Side-chain replacements in a nanobody against a DEAD/DEAH box helicase

The target is a DEAD/DEAH box helicase family protein from Bacillota, possibly a single domain of it. The site combines a helix, an adjoining loop, a strand and nearby loop residues. All structures are computed, and each change in binding is a prediction rather than a measurement.

Target sequence: MSKSVIQGNIAASATARGNRVLFIVHRKELCQQITNTFAACGVDFSLCTVGMVQTVCRRLAKTPEPKLILVDEAHHILSQSYLSILQHFPGAVVLGFTATPQRMNEGGLGA

Starting nanobody: QVQLVESGGGLVQAGGSLRLSCAASGSIFNVLSEGWYRQAPGKQRELVAAITTSGGTKYADSVKGRFTISRDNAKNTVYLQMNSLKPGDTAVYYCNLKTLGASQSRRYWGQGTQVTVSS

Modelled complex:
Amino acid sequence: MSKSVIQGNIAASATARGNRVLFIVHRKELCQQITNTFAACGVDFSLCTVGMVQTVCRRLAKTPEPKLILVDEAHHILSQSYLSILQHFPGAVVLGFTATPQRMNEGGLGA
Amino acid sequence: QVQLVESGGGLVQAGGSLRLSCAASGSIFNVLSEGWYRQAPGKQRELVAAITTSGGTKYADSVKGRFTISRDNAKNTVYLQMNSLKPGDTAVYYCNLKTLGASQSRRYWGQGTQVTVSS
Repeated sequence: MSKSVIQGNIAASATARGNRVLFIVHRKELCQQITNTFAACGVDFSLCTVGMVQTVCRRLAKTPEPKLILVDEAHHILSQSYLSILQHFPGAVVLGFTATPQRMNEGGLGA
Repeated sequence: QVQLVESGGGLVQAGGSLRLSCAASGSIFNVLSEGWYRQAPGKQRELVAAITTSGGTKYADSVKGRFTISRDNAKNTVYLQMNSLKPGDTAVYYCNLKTLGASQSRRYWGQGTQVTVSS
């Protein structure tokens, strides 16, 4: 199953339960493709926002409060623009999708 | 392991003040936020206040103007100053640390401290 279909199934399940989803992409060219895939997976777009990271970080006050944040290409997830989004929504669960996990301190997660 | 140790709860008269402390220890990385949640009997746990590593703060509407979250980086300790307490603030208050792991966020919780506000 492709990564975008897996992401779409997660988002569809969350919106079906009434949970708001924020999906963050790094490249704006992917927004429409991701939106089309998510529609095919049954995502309720009244509860789902798909946005490019730099647009979302500039519009945080206008972004509906999510319970779930999905991050595509999360290898830059500690960058300032991603962090500003994640920190703005302290109640949300964050799921990242990347090939290369990043660790800053061995004791924090890998004890 | 991450350990969160809370202190400062207790019984207080309405209109009074309390200061909660949460000292964090252990191997901690990729911190997104630290904060306080509370849970009254029969209710879901709710966010009270959060503070980020850049110093940004967020408060529940019911506590704005009365509660202040702050952090002492040298002591790795987060504080919640609670002023003008009301009986409706009665709850168990939990310190919370939210981190970003390899593929998902993680939450760590303290043991909880009881705050009881009498009329």

Numbering is sequential along each chain and follows no antibody scheme. Initially, the binder's CDR1 and CDR2 meet the target around helical Leu86 and Gln87 and loop residue Pro90, while CDR3 follows the strand from Val94 to Gly96. Each mutant derives from the current lead, at first the starting nanobody, and is compared with it.

(1) The Leu32Phe mutant is predicted to bind far more weakly than the current lead. In CDR1, Leu32 packs against target Leu86 and hydrogen-bonds through its backbone to target Gln87. The mutant has no reliable docked arrangement, perhaps because a rigid ring fits poorly where the branched leucine sits.

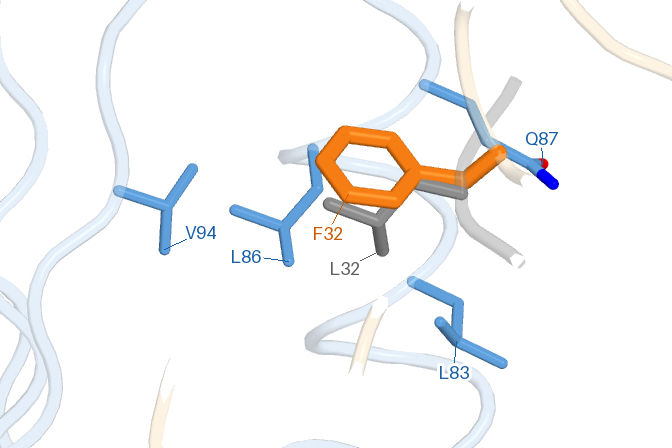
Leu32Phe near target Leu86 and Gln87, with the old side chain gray, the new one orange and target residues blue. Each close-up shows one of several predicted models, with close polar atoms joined by dashes; the text counts only contacts that most of the models share.

(2) Ser27Leu+Lys98Met sharply lowers predicted affinity. Ser27 in CDR1 has no consistent contact, whereas Lys98 in CDR3 hydrogen-bonds to the target backbone at Pro90 and Ala92, which methionine's side chain cannot do. The complex becomes uncertain, and this mutant alone cannot separate the replacements.

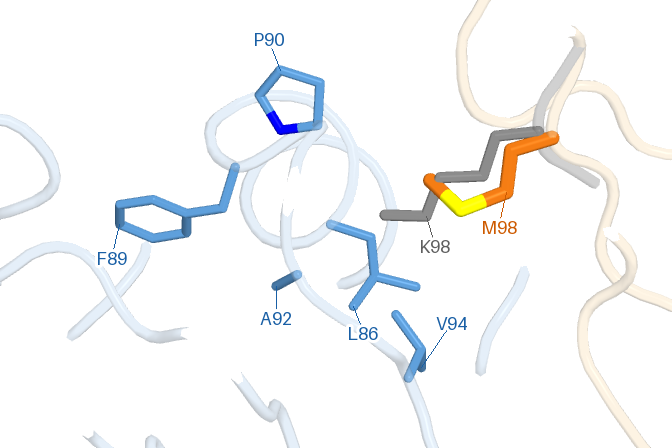
Lys98Met, superposed on the lead's pose, near target Pro90 and Ala92.

(3) With Ile28Pro+Leu32Val, the target is expected to be held much more weakly. No dependable binding mode emerges. Valine may be too short to reach target Leu86, or proline, replacing a residue without stable contacts, may distort CDR1.

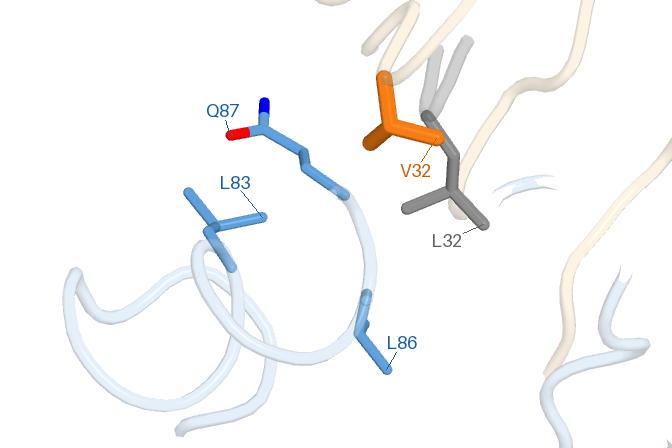
Leu32Val beside target Leu83, Leu86 and Gln87.

(4) Ser33Asn is computed to be favorable. In CDR1, serine only grazes target Pro90; asparagine packs against it and hydrogen-bonds to the backbone of target Gln87. The amide's extra reach apparently outweighs the loss of the bond between binder Thr53 and Gln87. This mutant becomes the current lead.

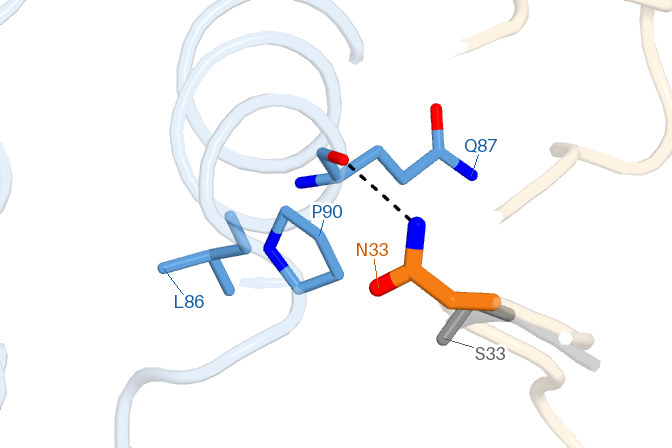
Ser33Asn beside target Gln87 and Pro90.

(5) Introducing Arg107Phe increases predicted affinity. This CDR3 position exchanges hydrogen bonds to the target backbone at Pro90 and Gly91 for packing on target Gly91 and Val93, while binder Leu100 loses contact with target Leu86. A flat ring plausibly suits the exposed glycine and nonpolar valine better than a flexible, charged chain. The replacement is carried forward.

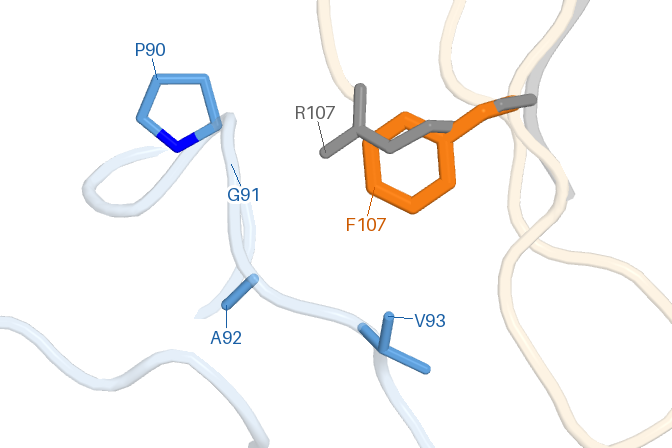
Arg107Phe beside target Pro90, Gly91 and Val93.

(6) The modelled interaction of Ala50Thr+Phe107Leu loses much of the lead's strength. Threonine in CDR2 still rests on target Pro90, and binder Leu32 regains its backbone bond to target Gln87, but Leu107 fails to keep the ring's contacts with target Gly91 and Val93. That loss is a likely cause, although threonine may contribute.

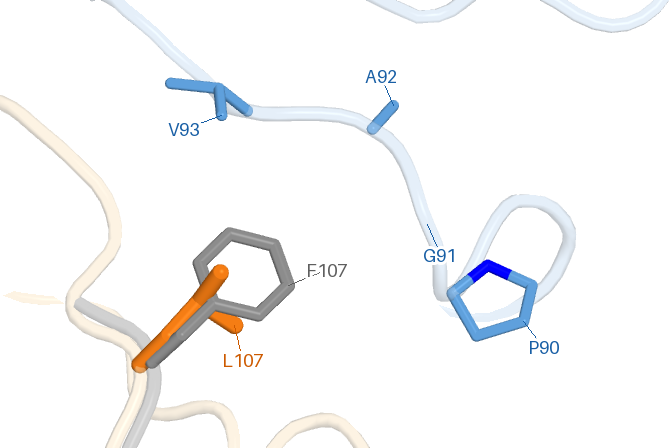
Phe107Leu beside target Gly91 and Val93.

(7) Against the current lead, Ala102Gly+Gln104Arg raises predicted affinity. In CDR3, Gly102 brushes target Ile77, where alanine had no lasting contact. Gln104 only skims target Val94 and Leu95, whereas arginine's longer chain packs on Leu95. Binder Ser103 also gains packing and another hydrogen bond at target Gly96. Glycine's flexibility may help the loop settle, but neither replacement can be credited alone. Both enter the lead.

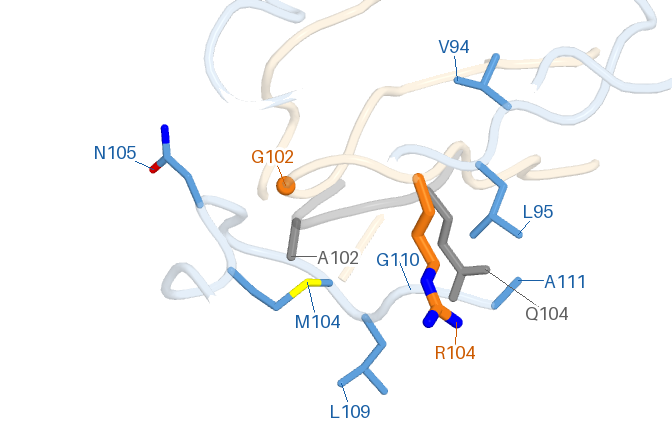
Ala102Gly+Gln104Arg, with target Val94 and Leu95.

(8) Should Leu32Tyr be adopted, the predicted hold on the target is far weaker. Tyrosine keeps the packing on target Leu86 and Gln87 and adds a backbone bond to Gln87, and binder Leu100 returns to Leu86. However, binder Lys98 loses its bonds to target Phe89 and Ala92, and binder Phe107 leaves target Gly91. The ring seems to be accommodated at the expense of contacts elsewhere.

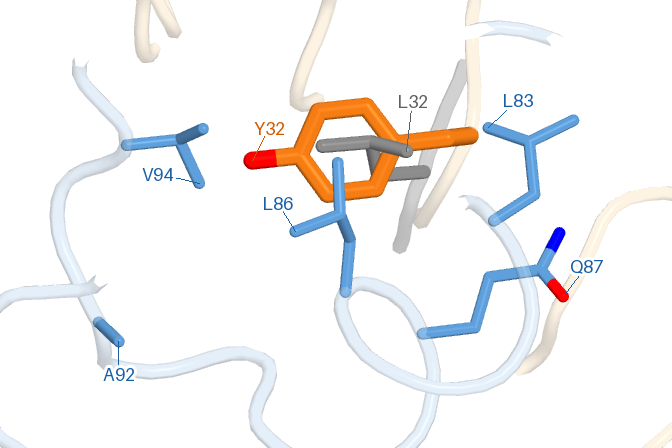
Leu32Tyr beside target Leu86, Gln87 and Ala92.

(9) Gly102Leu is computed to be unfavorable. Leucine loses glycine's light contact with target Ile77 and finds no other, while binder Ser103 loses a hydrogen bond to the backbone of target Gly96. Since that bond is also absent with alanine, a side chain here may hinder the loop's approach.

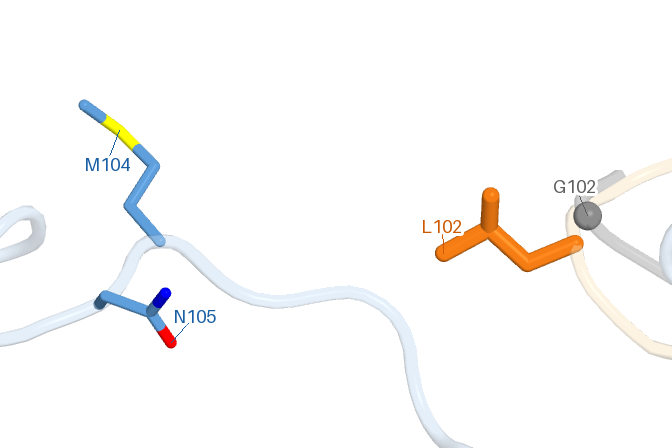
Gly102Leu, with target Met104 and Asn105.

(10) Introducing Ser105Leu greatly decreases predicted affinity. In CDR3, Ser105 packs on target Val94 and bonds to its backbone through both main chain and hydroxyl. Leucine removes the hydroxyl and probably crowds the strand pairing; the mutant cannot be placed with confidence.

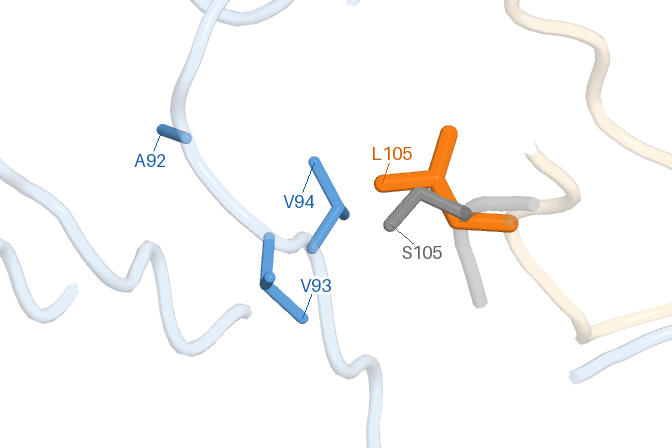
Ser105Leu, superposed on the lead's pose, near target Val93 and Val94.

(11) The Asn33Gln mutant is predicted to fall far below the lead in strength. The longer amide still packs on target Pro90, but its hydrogen bond moves from the backbone of target Gln87 to that of Pro90, and its packing on Gln87 disappears. Binder Leu32 recovers its backbone bond to Gln87, yet the added methylene appears to overshoot the better position.

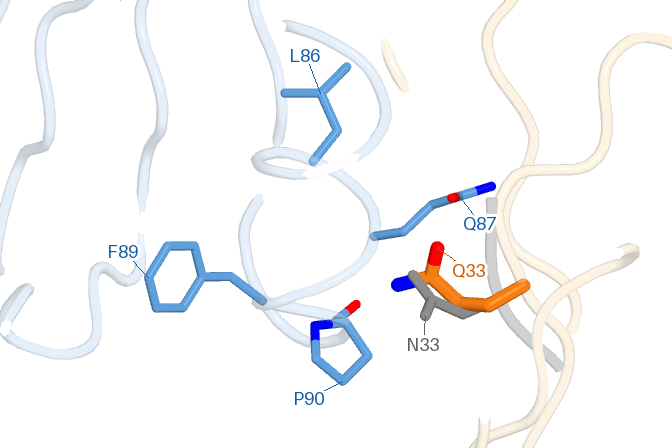
Asn33Gln beside target Gln87 and Pro90.

(12) Relative to the lead, Asn33Arg+Gly102Ser lowers computed affinity severely, leaving no credible docking. Arginine may be too long for asparagine's place against target Gln87 and Pro90, and serine restores a side chain at the position near target Ile77. Either could be responsible.

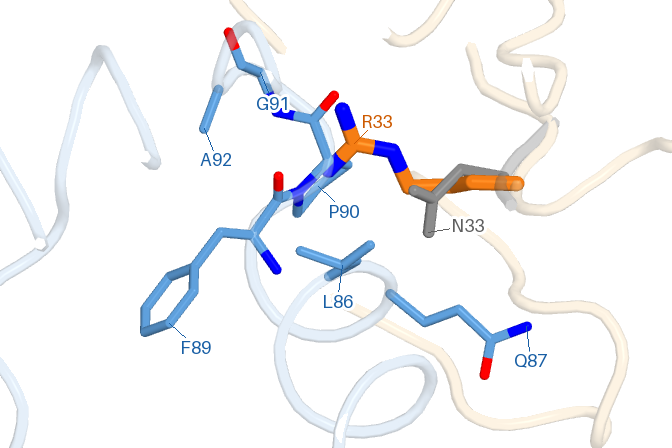
Asn33Arg, superposed on the lead's pose, near target Gln87 and Pro90.

(13) With Leu32Asn+Leu100Asn, the target is expected to be held far less tightly. The leucines cover target Leu86 and Ile77 respectively, and polar amides are presumably poor partners for these hydrocarbon side chains. The binding mode is unresolved, as is each replacement's share of the loss.

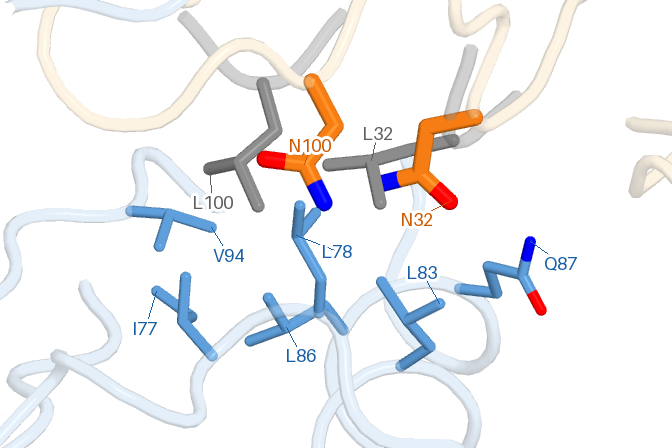
Leu32Asn+Leu100Asn, superposed on the lead's pose, near target Ile77 and Leu86.

(14) Lys98Met alone is computed to be strongly unfavorable. In the lead, lysine hydrogen-bonds to the target backbone at Phe89, Pro90 and Ala92. Methionine is similar in size but gives no convincing complex, suggesting that the loop's carbonyl oxygens need the charged amino group.

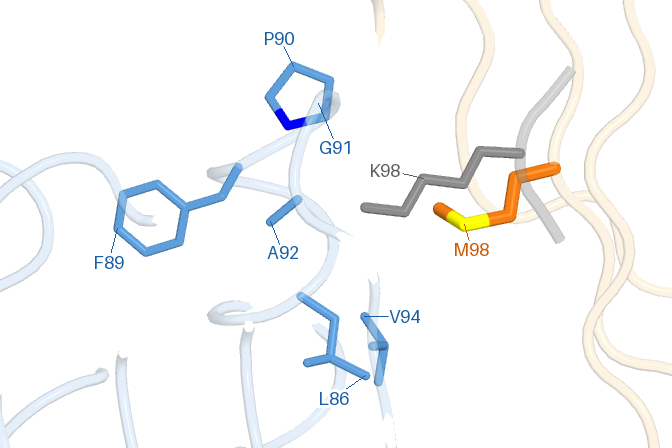
Lys98Met, superposed on the lead's pose, near target Phe89, Pro90 and Ala92.

(15) Introducing Arg106Lys leaves predicted affinity essentially unchanged. Lysine gives up this CDR3 position's packing on target Ala111, and binder Asn33 stops packing on target Gln87, so these contacts appear to add little on their own. The lead keeps arginine.

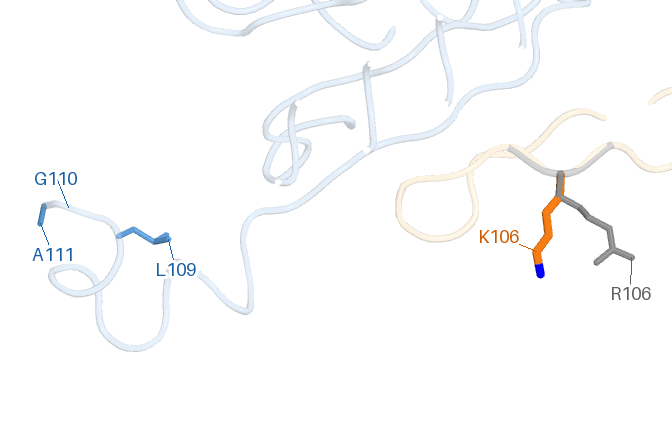
Arg106Lys near target Gly110 and Ala111.

(16) The modelled interaction of Ala50Thr+Lys98Met is much weaker than the lead's, and its geometry is uncertain. Removing lysine's bonds to the target loop could account for this, so little is learned about threonine in place of alanine against target Pro90.

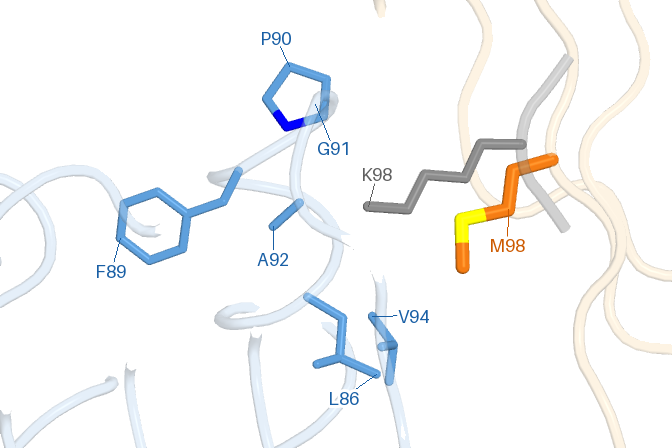
Lys98Met, superposed on the lead's pose, near target Phe89, Pro90 and Ala92.

(17) Leu32Met+Ser103Asp lowers predicted affinity far below the lead's, with no trustworthy placement. Methionine lacks the branched shape that leucine presents to target Leu86, while aspartate would bring a negative charge near the backbone of target Gly96, where serine bonds. Their effects cannot be separated.

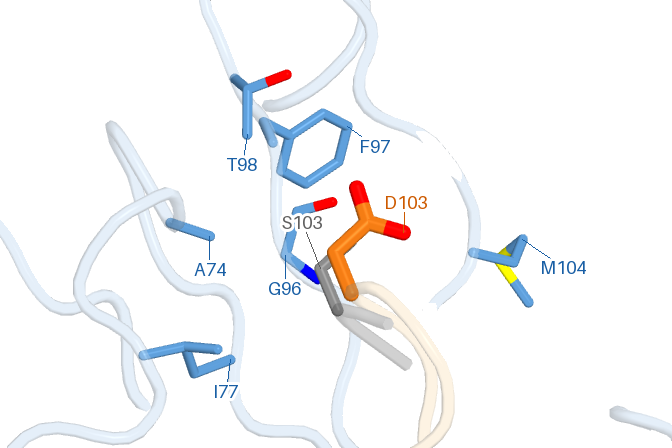
Ser103Asp, superposed on the lead's pose, near target Ala74 and Gly96.

(18) With Ser103Asn, the target is expected to be held about equally tightly. Asparagine keeps the packing and main-chain pairing at target Gly96 and loses serine's additional hydrogen bond, but adds packing on target Ala74, which may compensate. The lead keeps serine.

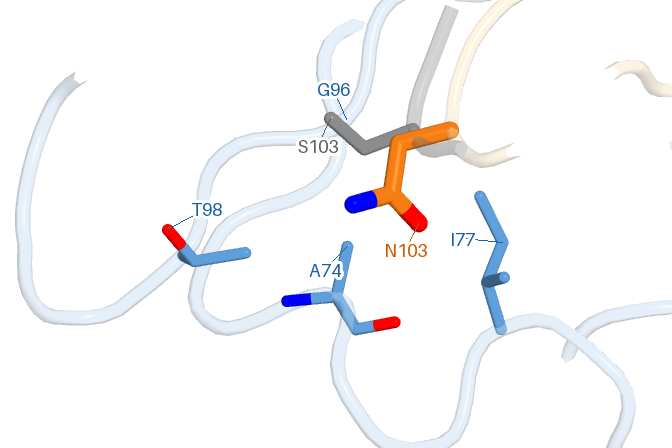
Ser103Asn beside target Ala74 and Gly96.

The best design overall is that of mutant 7, carrying Ser33Asn+Ala102Gly+Gln104Arg+Arg107Phe. It is predicted to bind far better than the starting nanobody, through a confidently modelled interface.

Final sequence: QVQLVESGGGLVQAGGSLRLSCAASGSIFNVLNEGWYRQAPGKQRELVAAITTSGGTKYADSVKGRFTISRDNAKNTVYLQMNSLKPGDTAVYYCNLKTLGGSRSRFYWGQGTQVTVSS

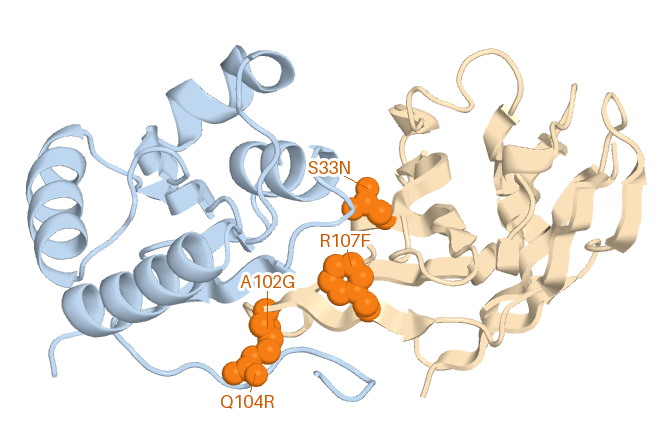
The final complex, with the target pale blue, the binder pale orange and side chains differing from the start as orange spheres.

The predictions favor a binder that satisfies the target's exposed backbone and covers the nonpolar surface beside it. Binder Lys98 supplies a charged donor to the loop from Phe89 to Ala92, Asn33 a short amide to Gln87, and Ser105 a small hydroxyl to Val94, while position 103 pairs with Gly96 as either serine or asparagine. The preferred packing places leucine at binder position 32 against target Leu86 and an aromatic ring at 107 over target Gly91 and Val93, with binder Gly102 and Arg104 favored as a pair.

The binder also retains Leu100 on target Ile77, Ala50 on Pro90, Thr52 on Gln87 and the Lys58 salt bridge to target Glu65, although none is tested alone. Binder position 106 accepts arginine or lysine. The predictions argue against aromatic rings at 32, side chains longer than asparagine at 33, methionine at 98, and leucine at 102 or 105.